Student: The site on this target, a bacterial DinB family protein, has a phenylalanine projecting from a helix between proline-rich loops. The binder is a 90-residue minibinder.

Target: MPAFLHEPAVRDALKQRVARLRPDATHRWGQMTVDQMLWHVNSGLESSLGRFAVKEQRLPLPNAVVKFLVFNLPWRRGKTPTAPEFVARDRYDFERERERLLGLIDEVTAKPVDSPWPASSFMGPMSGRDWMRMHARHLDHHLAQFGE

Starting binder: GLSPEELAELSELTRLQADMVDGYLEDVIEEEEESEEEPEIEDDPAVEFLRLVAASPPLSRSFLLSKVIRFAKRSRRLRRALLYVFGIDV

The predicted pose of the binder on its target:
Amino acid sequence: MPAFLHEPAVRDALKQRVARLRPDATHRWGQMTVDQMLWHVNSGLESSLGRFAVKEQRLPLPNAVVKFLVFNLPWRRGKTPTAPEFVARDRYDFERERERLLGLIDEVTAKPVDSPWPASSFMGPMSGRDWMRMHARHLDHHLAQFGE
Amino acid sequence: GLSPEELAELSELTRLQADMVDGYLEDVIEEEEESEEEPEIEDDPAVEFLRLVAASPPLSRSFLLSKVIRFAKRSRRLRRALLYVFGIDV
């Protein structure tokens, strides 16, 4: 059964995992530091709220095909692609980014699921349910990346 | 214009996306080998995938279709989807 971020049990469990993150947590795969991971995830949540300037990317695969693949394949460690605009390039304050993530989870889940939601630059048109499913998978993947 | 760094990142993303396609097509074969039942045509995700391939721009469509044809040699579900969506008998 797919998990959706707006479901109270899913939301609350993910928030607890975020709250347990430590500033000295290290990645189990990939290259990011924990602050970079938090910035990366925060940017995805802000994108779904229309707060991140998103331009359509020129990709070898059409957005609809990418969306199908994203939702129909398990996310593999170290093999999950990241769009260039979501690549963390700096260092960030851990406590600030963690608190920002907790707040963004609240903001995203407070928006009505059936309301209009922005398109994704790589997946095209997205419903609120699509975004809730994407965010739950994305958070789970990156929290596991750092031991939570 | 993209910078050289941005071009390298897009090239890697392209390779990863192609690997995802292969992964999905292998999953169809593995699921087919693990089960004696196959989904009805209207419920088969492989048919949905082929419809997305058919709706793709010409270069993407050719690339994706060539992959599906190769994998369909090992998959009755993919052969069925090719015939149903494209009229191609593999």

What surrounds that phenylalanine?

Tutor: Target F68 sits in a largely nonpolar stretch running from L59 to L73, followed by a loop carrying P81 and R89. The binder faces this surface with three helices. All structures and binding outcomes here are computed rather than measured.

Student: Taking the starting binder as the parent sequence, what do L13->F, L16->I and F49->V do?

Tutor: Predicted affinity falls sharply. In the parent, L13 and L16 of the first helix rest against target L59 and P81, while F49 of the second meets target F68. The mutant cannot be placed reliably. Valine may be too short to replace the ring, but no change is tested alone.

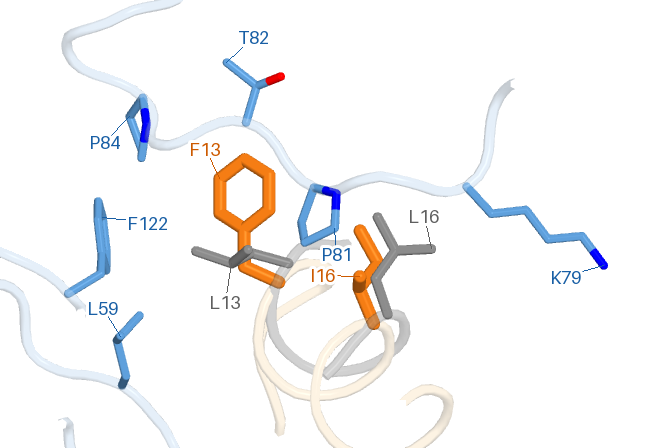
Binder changes L13->F and L16->I, overlaid on the parent's pose near target L59, P81 and F122, with old side chains gray, new ones orange and target residues blue. In every panel, a dashed line is a polar contact in that particular model; the text goes by what most predictions agree on, which may be fewer bonds.

Student: How about L13->M, T14->V, Q17->V and F63->M?

Tutor: Predicted affinity holds level, so the parent stays. Binder M13 keeps target L59 and adds F122, V14 retains P60, and V17 trades P60 for L59. In the third helix, M63 loses the hold that phenylalanine had on target L61. Gains and losses may cancel.

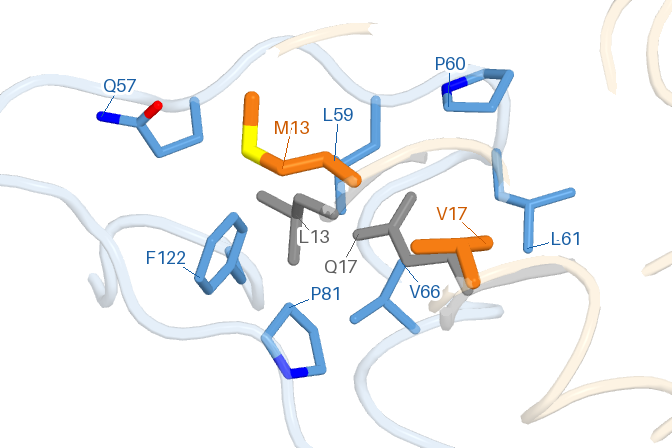
Binder L13->M and Q17->V beside target L59, P60, L61 and F122.

Student: And M20->V, F49->Y, S56->E and F63->I?

Tutor: This mutant is computed to be strongly unfavorable, and its position on the target is uncertain. The parent's M20 stretches among target L69, V70, L73 and P81, a span valine probably cannot fill. The other changes put polar groups near target F68 and P62 and remove the ring beside L61.

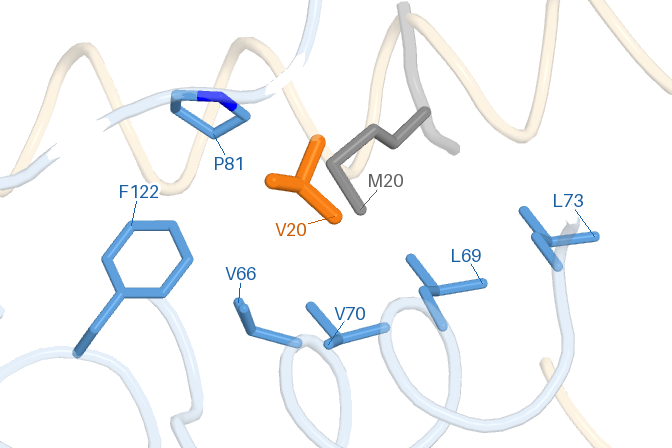
Binder M20->V among target L69, V70, L73 and P81.

Student: What happens with E5->Q and P45->Y?

Tutor: Predicted affinity falls. Binder Q5 only brushes target R89, where glutamate had no lasting contact, and Y45 grazes F68 just as proline did. Elsewhere, binder M20 loses target L73, while V21 gains L61 and G23 gains a backbone hydrogen bond to R76. These contacts don't clearly explain the decline.

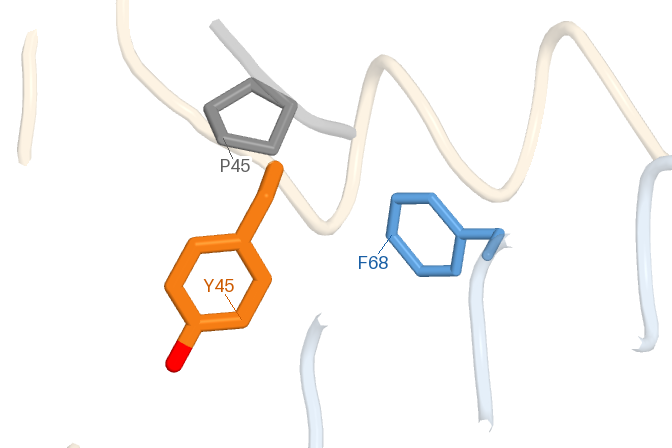
Binder P45->Y next to target F68.

Student: What about E9->K, L16->E, F49->W and P57->V?

Tutor: The combination is computed to be highly unfavorable, leaving no dependable complex to inspect. Binder E9 forms a salt bridge with target R89, which lysine would be expected to repel. Glutamate at 16 brings charge against target P81, and the remaining changes reshape the contacts with F68 and P62.

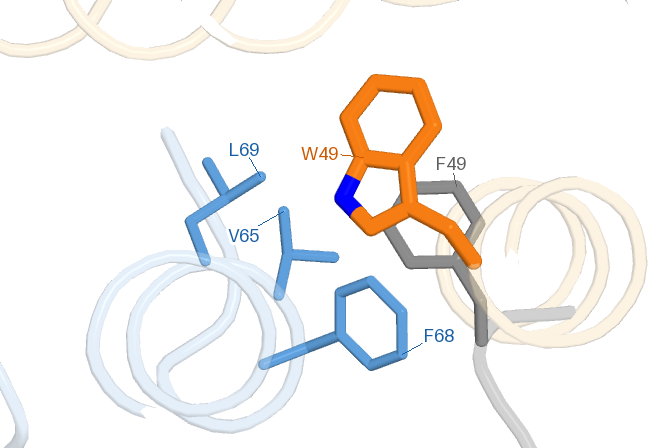
Binder F49->W near target V65, F68 and L69.

Student: Suppose we take E9->D, E48->K, L52->M and F63->Y.

Tutor: Predicted affinity falls steeply, although many contacts survive. Binder D9 keeps the salt bridge and adds target P84, K48 stays against F68, and M52 adds V65 to A64 and F68. Binder Y63, however, hardly reaches target L61. Its hydroxyl may suit that oily surface poorly, but this alone doesn't explain such a drop.

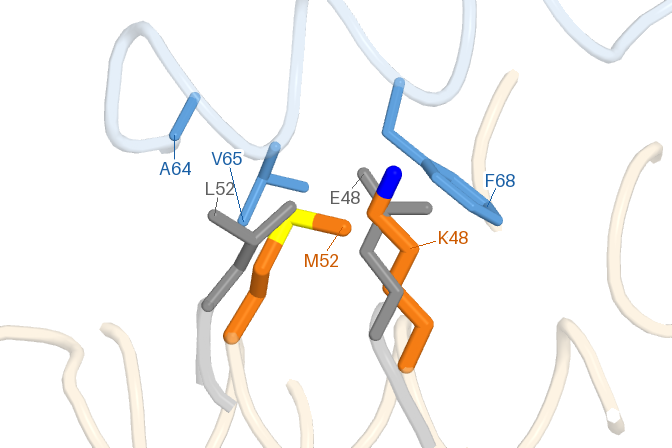
Binder L52->M and E48->K beside target A64, V65 and F68.

Student: And E9->D with L64->M?

Tutor: That is computed to be about neutral, and the parent is kept. The shorter acid still pairs with target R89, and methionine covers target L61 and V65 as leucine did. Both preserve the original chemistry, which probably explains the tolerance.

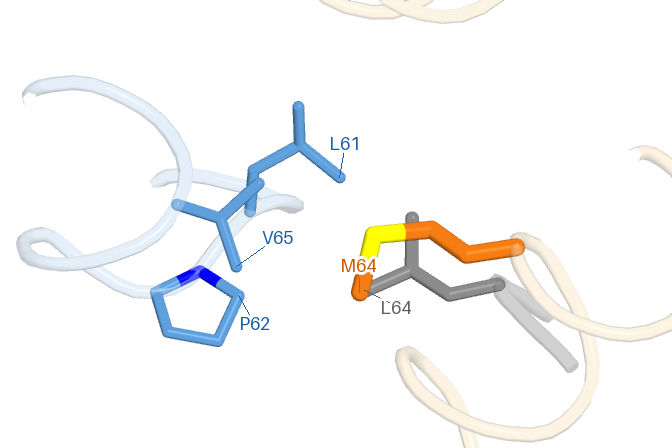
Binder L64->M by target L61, P62 and V65.

Student: How do E9->H, T14->V, E48->R and L52->P fare?

Tutor: They bring a large fall in predicted affinity, with no trustworthy binding arrangement. Histidine removes the negative charge facing target R89. Proline lacks a backbone amide hydrogen and may distort the second helix, just where binder L52 meets target A64 and F68.

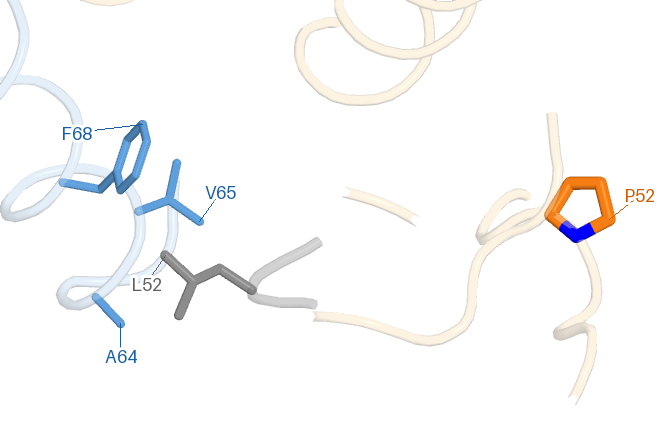
Binder L52->P overlaid on the parent's pose, with target A64, V65 and F68.

Student: What do Q17->L and Y24->F give?

Tutor: Predicted affinity rises, and this mutant becomes the parent sequence. Binder Q17 lay against target P60 and L61, whereas leucine reaches L59, P60 and V66. Binder F24 keeps tyrosine's contacts with target F68, L69 and L73. Each change removes a polar group from a hydrophobic surface, plausibly making it cheaper to bury, though their contributions can't be separated.

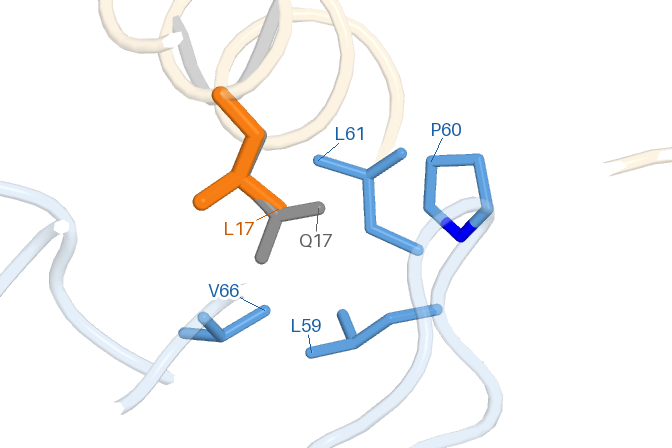
Binder Q17->L among target L59, P60, L61 and V66.

Student: From that parent, what about L13->K, L17->Y, M20->H and L52->S?

Tutor: These are computed to be very unfavorable, and the mutant finds no convincing placement. All replace nonpolar side chains that meet the target: L13 at L59, P81 and F122, L17 at V66, M20 around V70, and L52 at F68. A charge, a histidine and hydroxyl groups together probably demand too much polar burial.

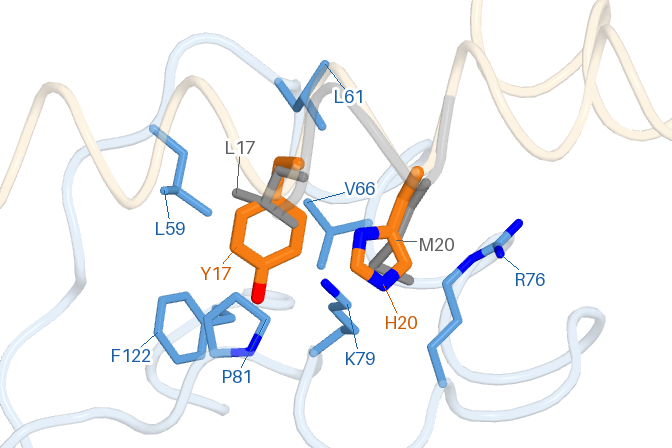
Binder L17->Y and M20->H near target L59, L61, V66 and P81.

Student: And E9->R, L13->M, F24->H and F49->N?

Tutor: Down goes predicted affinity, by a wide margin, and the binding geometry is unresolved. Arginine would face target R89 with a like charge, while both binder phenylalanines around target F68 turn polar. Methionine at 13 appeared in a neutral mutant, so it is a less likely cause.

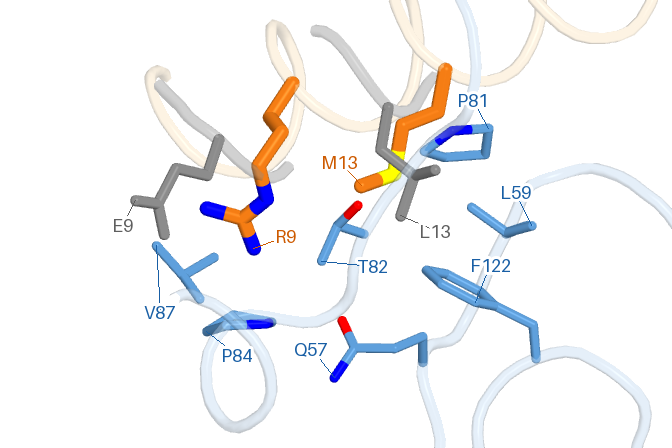
Binder L13->M and E9->R near target L59, P81, P84 and V87.

Student: What comes of L13->I and T14->M?

Tutor: Predicted affinity is essentially unchanged, so neither is kept. Binder I13 retains target P81 and F122 but lets go of L59, and M14 meets P60 as threonine did. The longer side chain finds no new partner.

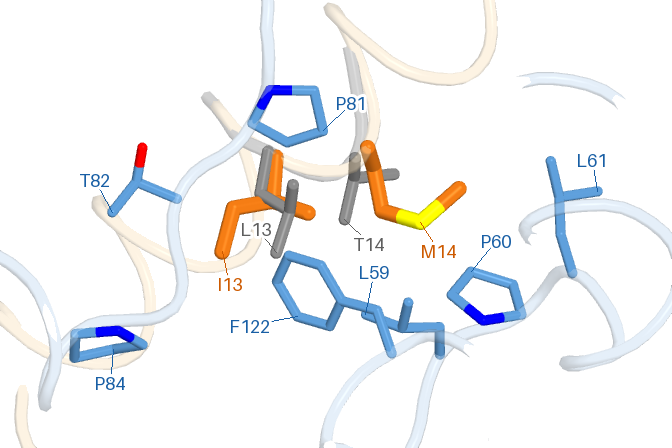
Binder L13->I and T14->M beside target L59, P60, P81 and F122.

Student: How about D27->E, F49->L, L52->F and L64->I?

Tutor: Predicted affinity falls a long way. Binder L49 still meets target F68, F52 adds V65, and E27 remains peripheral, near P74. Binder I64 loses target V65 and only skims L61. Branching close to the backbone may spoil its fit, and exchanging the ring between 49 and 52 may also cost something. Added contacts evidently don't guarantee improvement.

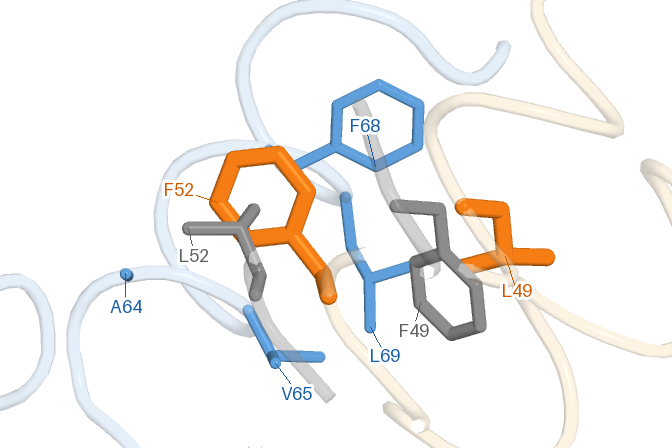
Binder L52->F and F49->L by target A64, V65, F68 and L69.

Student: What about E9->P, L17->E, M20->R and S60->K?

Tutor: The set is computed to be severely unfavorable, with no credible complex. Proline removes the salt bridge to target R89, and positions 17 and 20 bring charges to the nonpolar patch around V66 and V70. Lysine also replaces the small binder S60, which in the starting design hydrogen-bonds to the backbone of target P60.

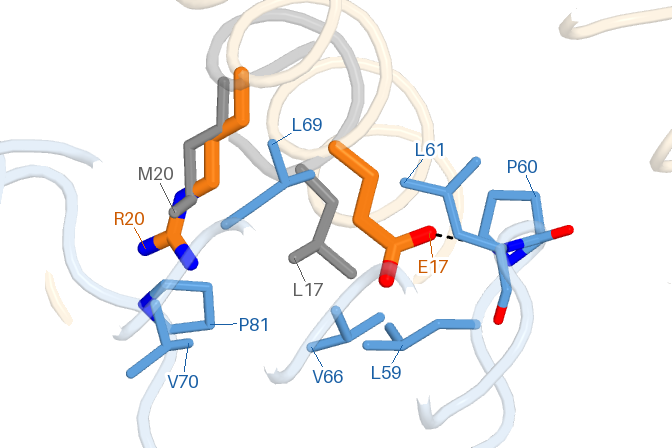
Binder L17->E and M20->R among target L61, V66, L69 and V70.

Student: And L16->I, D27->L and E48->R?

Tutor: This mutant is computed to be favorable and takes over as the parent sequence. Binder I16 keeps target T80 and P81 but drops K79. Binder L27 lightly touches target N72 and L73, where aspartate skimmed L73 and P74, and R48 lies against F68 as glutamate did. The contacts don't account for the gain. Notably, I16 and R48 each appeared in a much poorer mutant, so a group's outcome says little about one member.

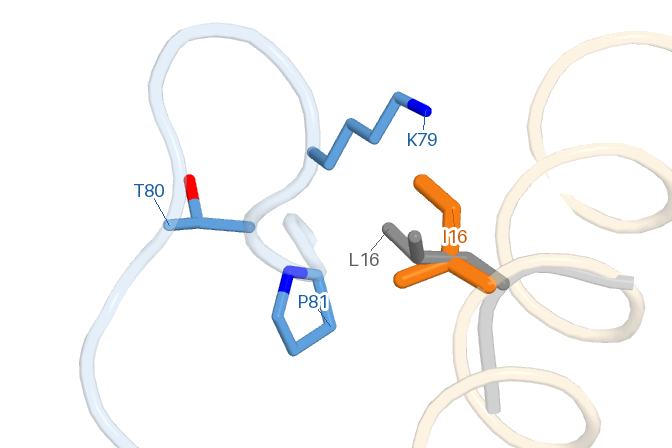
Binder L16->I beside target K79, T80 and P81.

Student: What do M20->I, V21->K, F63->I and L64->V do to it?

Tutor: Predicted affinity falls heavily, and the model cannot settle on a placement. Isoleucine may lack methionine's reach toward target L73 and P81, while lysine puts a charge near L61 and L69. The smaller side chains at 63 and 64 probably leave target L61 and V65 less covered.

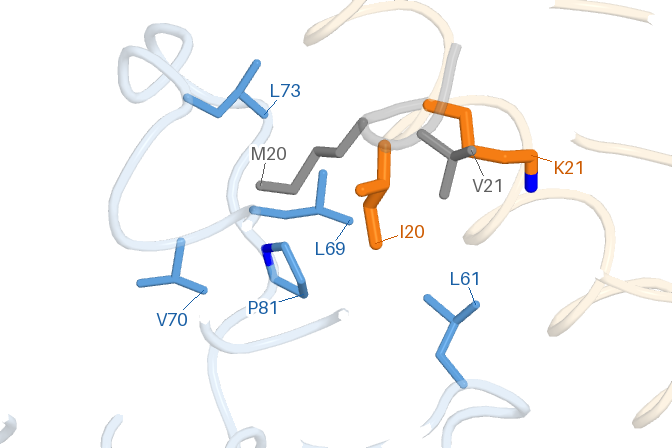
Binder M20->I and V21->K near target L61, L69, L73 and P81.

Student: And E9->D, L13->Y, G23->S and E33->A?

Tutor: Predicted affinity rises, making this the new parent sequence. Binder L13 met target L59 and P81; tyrosine keeps both and extends to P60, T82 and A83. Binder D9 holds the R89 salt bridge and adds P84 and V87. Binder S23 brushes target R76 as well as L73, while position 33 stays off the interface. Serine and alanine both favor helices more than the residues they replace. The broad ring bridging the target's loops is a plausible source of the gain, but it is not isolated.

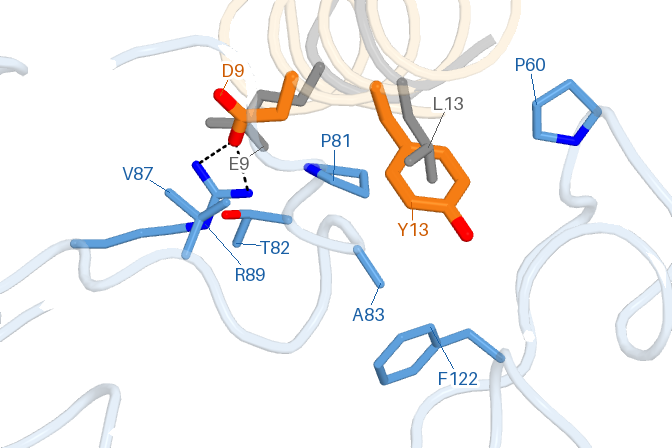
Binder L13->Y and E9->D by target P60, P81, T82, A83, V87 and R89.

Student: Which design comes out best overall?

Tutor: That last mutant, with predicted affinity far above the start and a confidently modelled interface. It carries E9->D, L13->Y, L16->I, Q17->L, G23->S, Y24->F, D27->L, E33->A and E48->R.

Final binder: GLSPEELADLSEYTRILADMVDSFLELVIEEEAESEEEPEIEDDPAVRFLRLVAASPPLSRSFLLSKVIRFAKRSRRLRRALLYVFGIDV

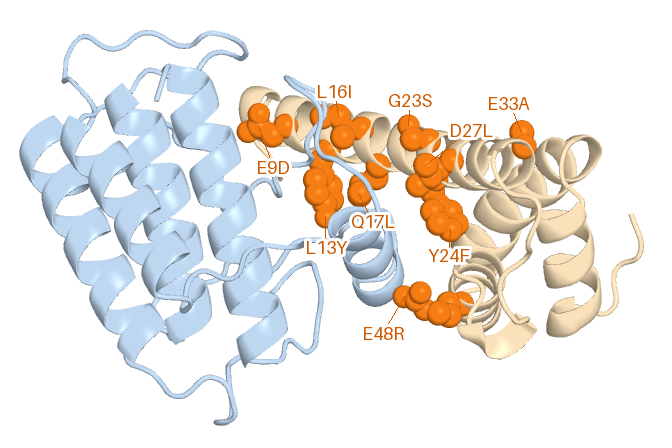
The final complex, with the target pale blue, the binder pale orange and side chains that differ from the start as orange spheres.

Student: So what does this target want from a binder?

Tutor: The predictions favor a hydrophobic face with acids at one end. Along the binder's first helix, that means tyrosine at 13 between the target's loops, an aliphatic residue at 16 against P81, leucine at 17 by L61 and V66, and a long, flexible methionine at 20 reaching V70 and L73. Binder F24, F49 and L52 surround target F68, while F63 and a leucine or methionine at 64 cover target L61 and V65. Position 9 suits aspartate or glutamate for target R89, which binder E5 also pairs with in the final model. Position 14 appears permissive.

The predictions disfavor mutants that put charged or polar groups at 17 and 20, lose the acid at 9, or introduce proline within the contacting helices. Every mutant replacing M20 or F49, or placing isoleucine or valine at 63 or 64, also fares poorly. Since those changes always come with others, they are warnings rather than established individual effects.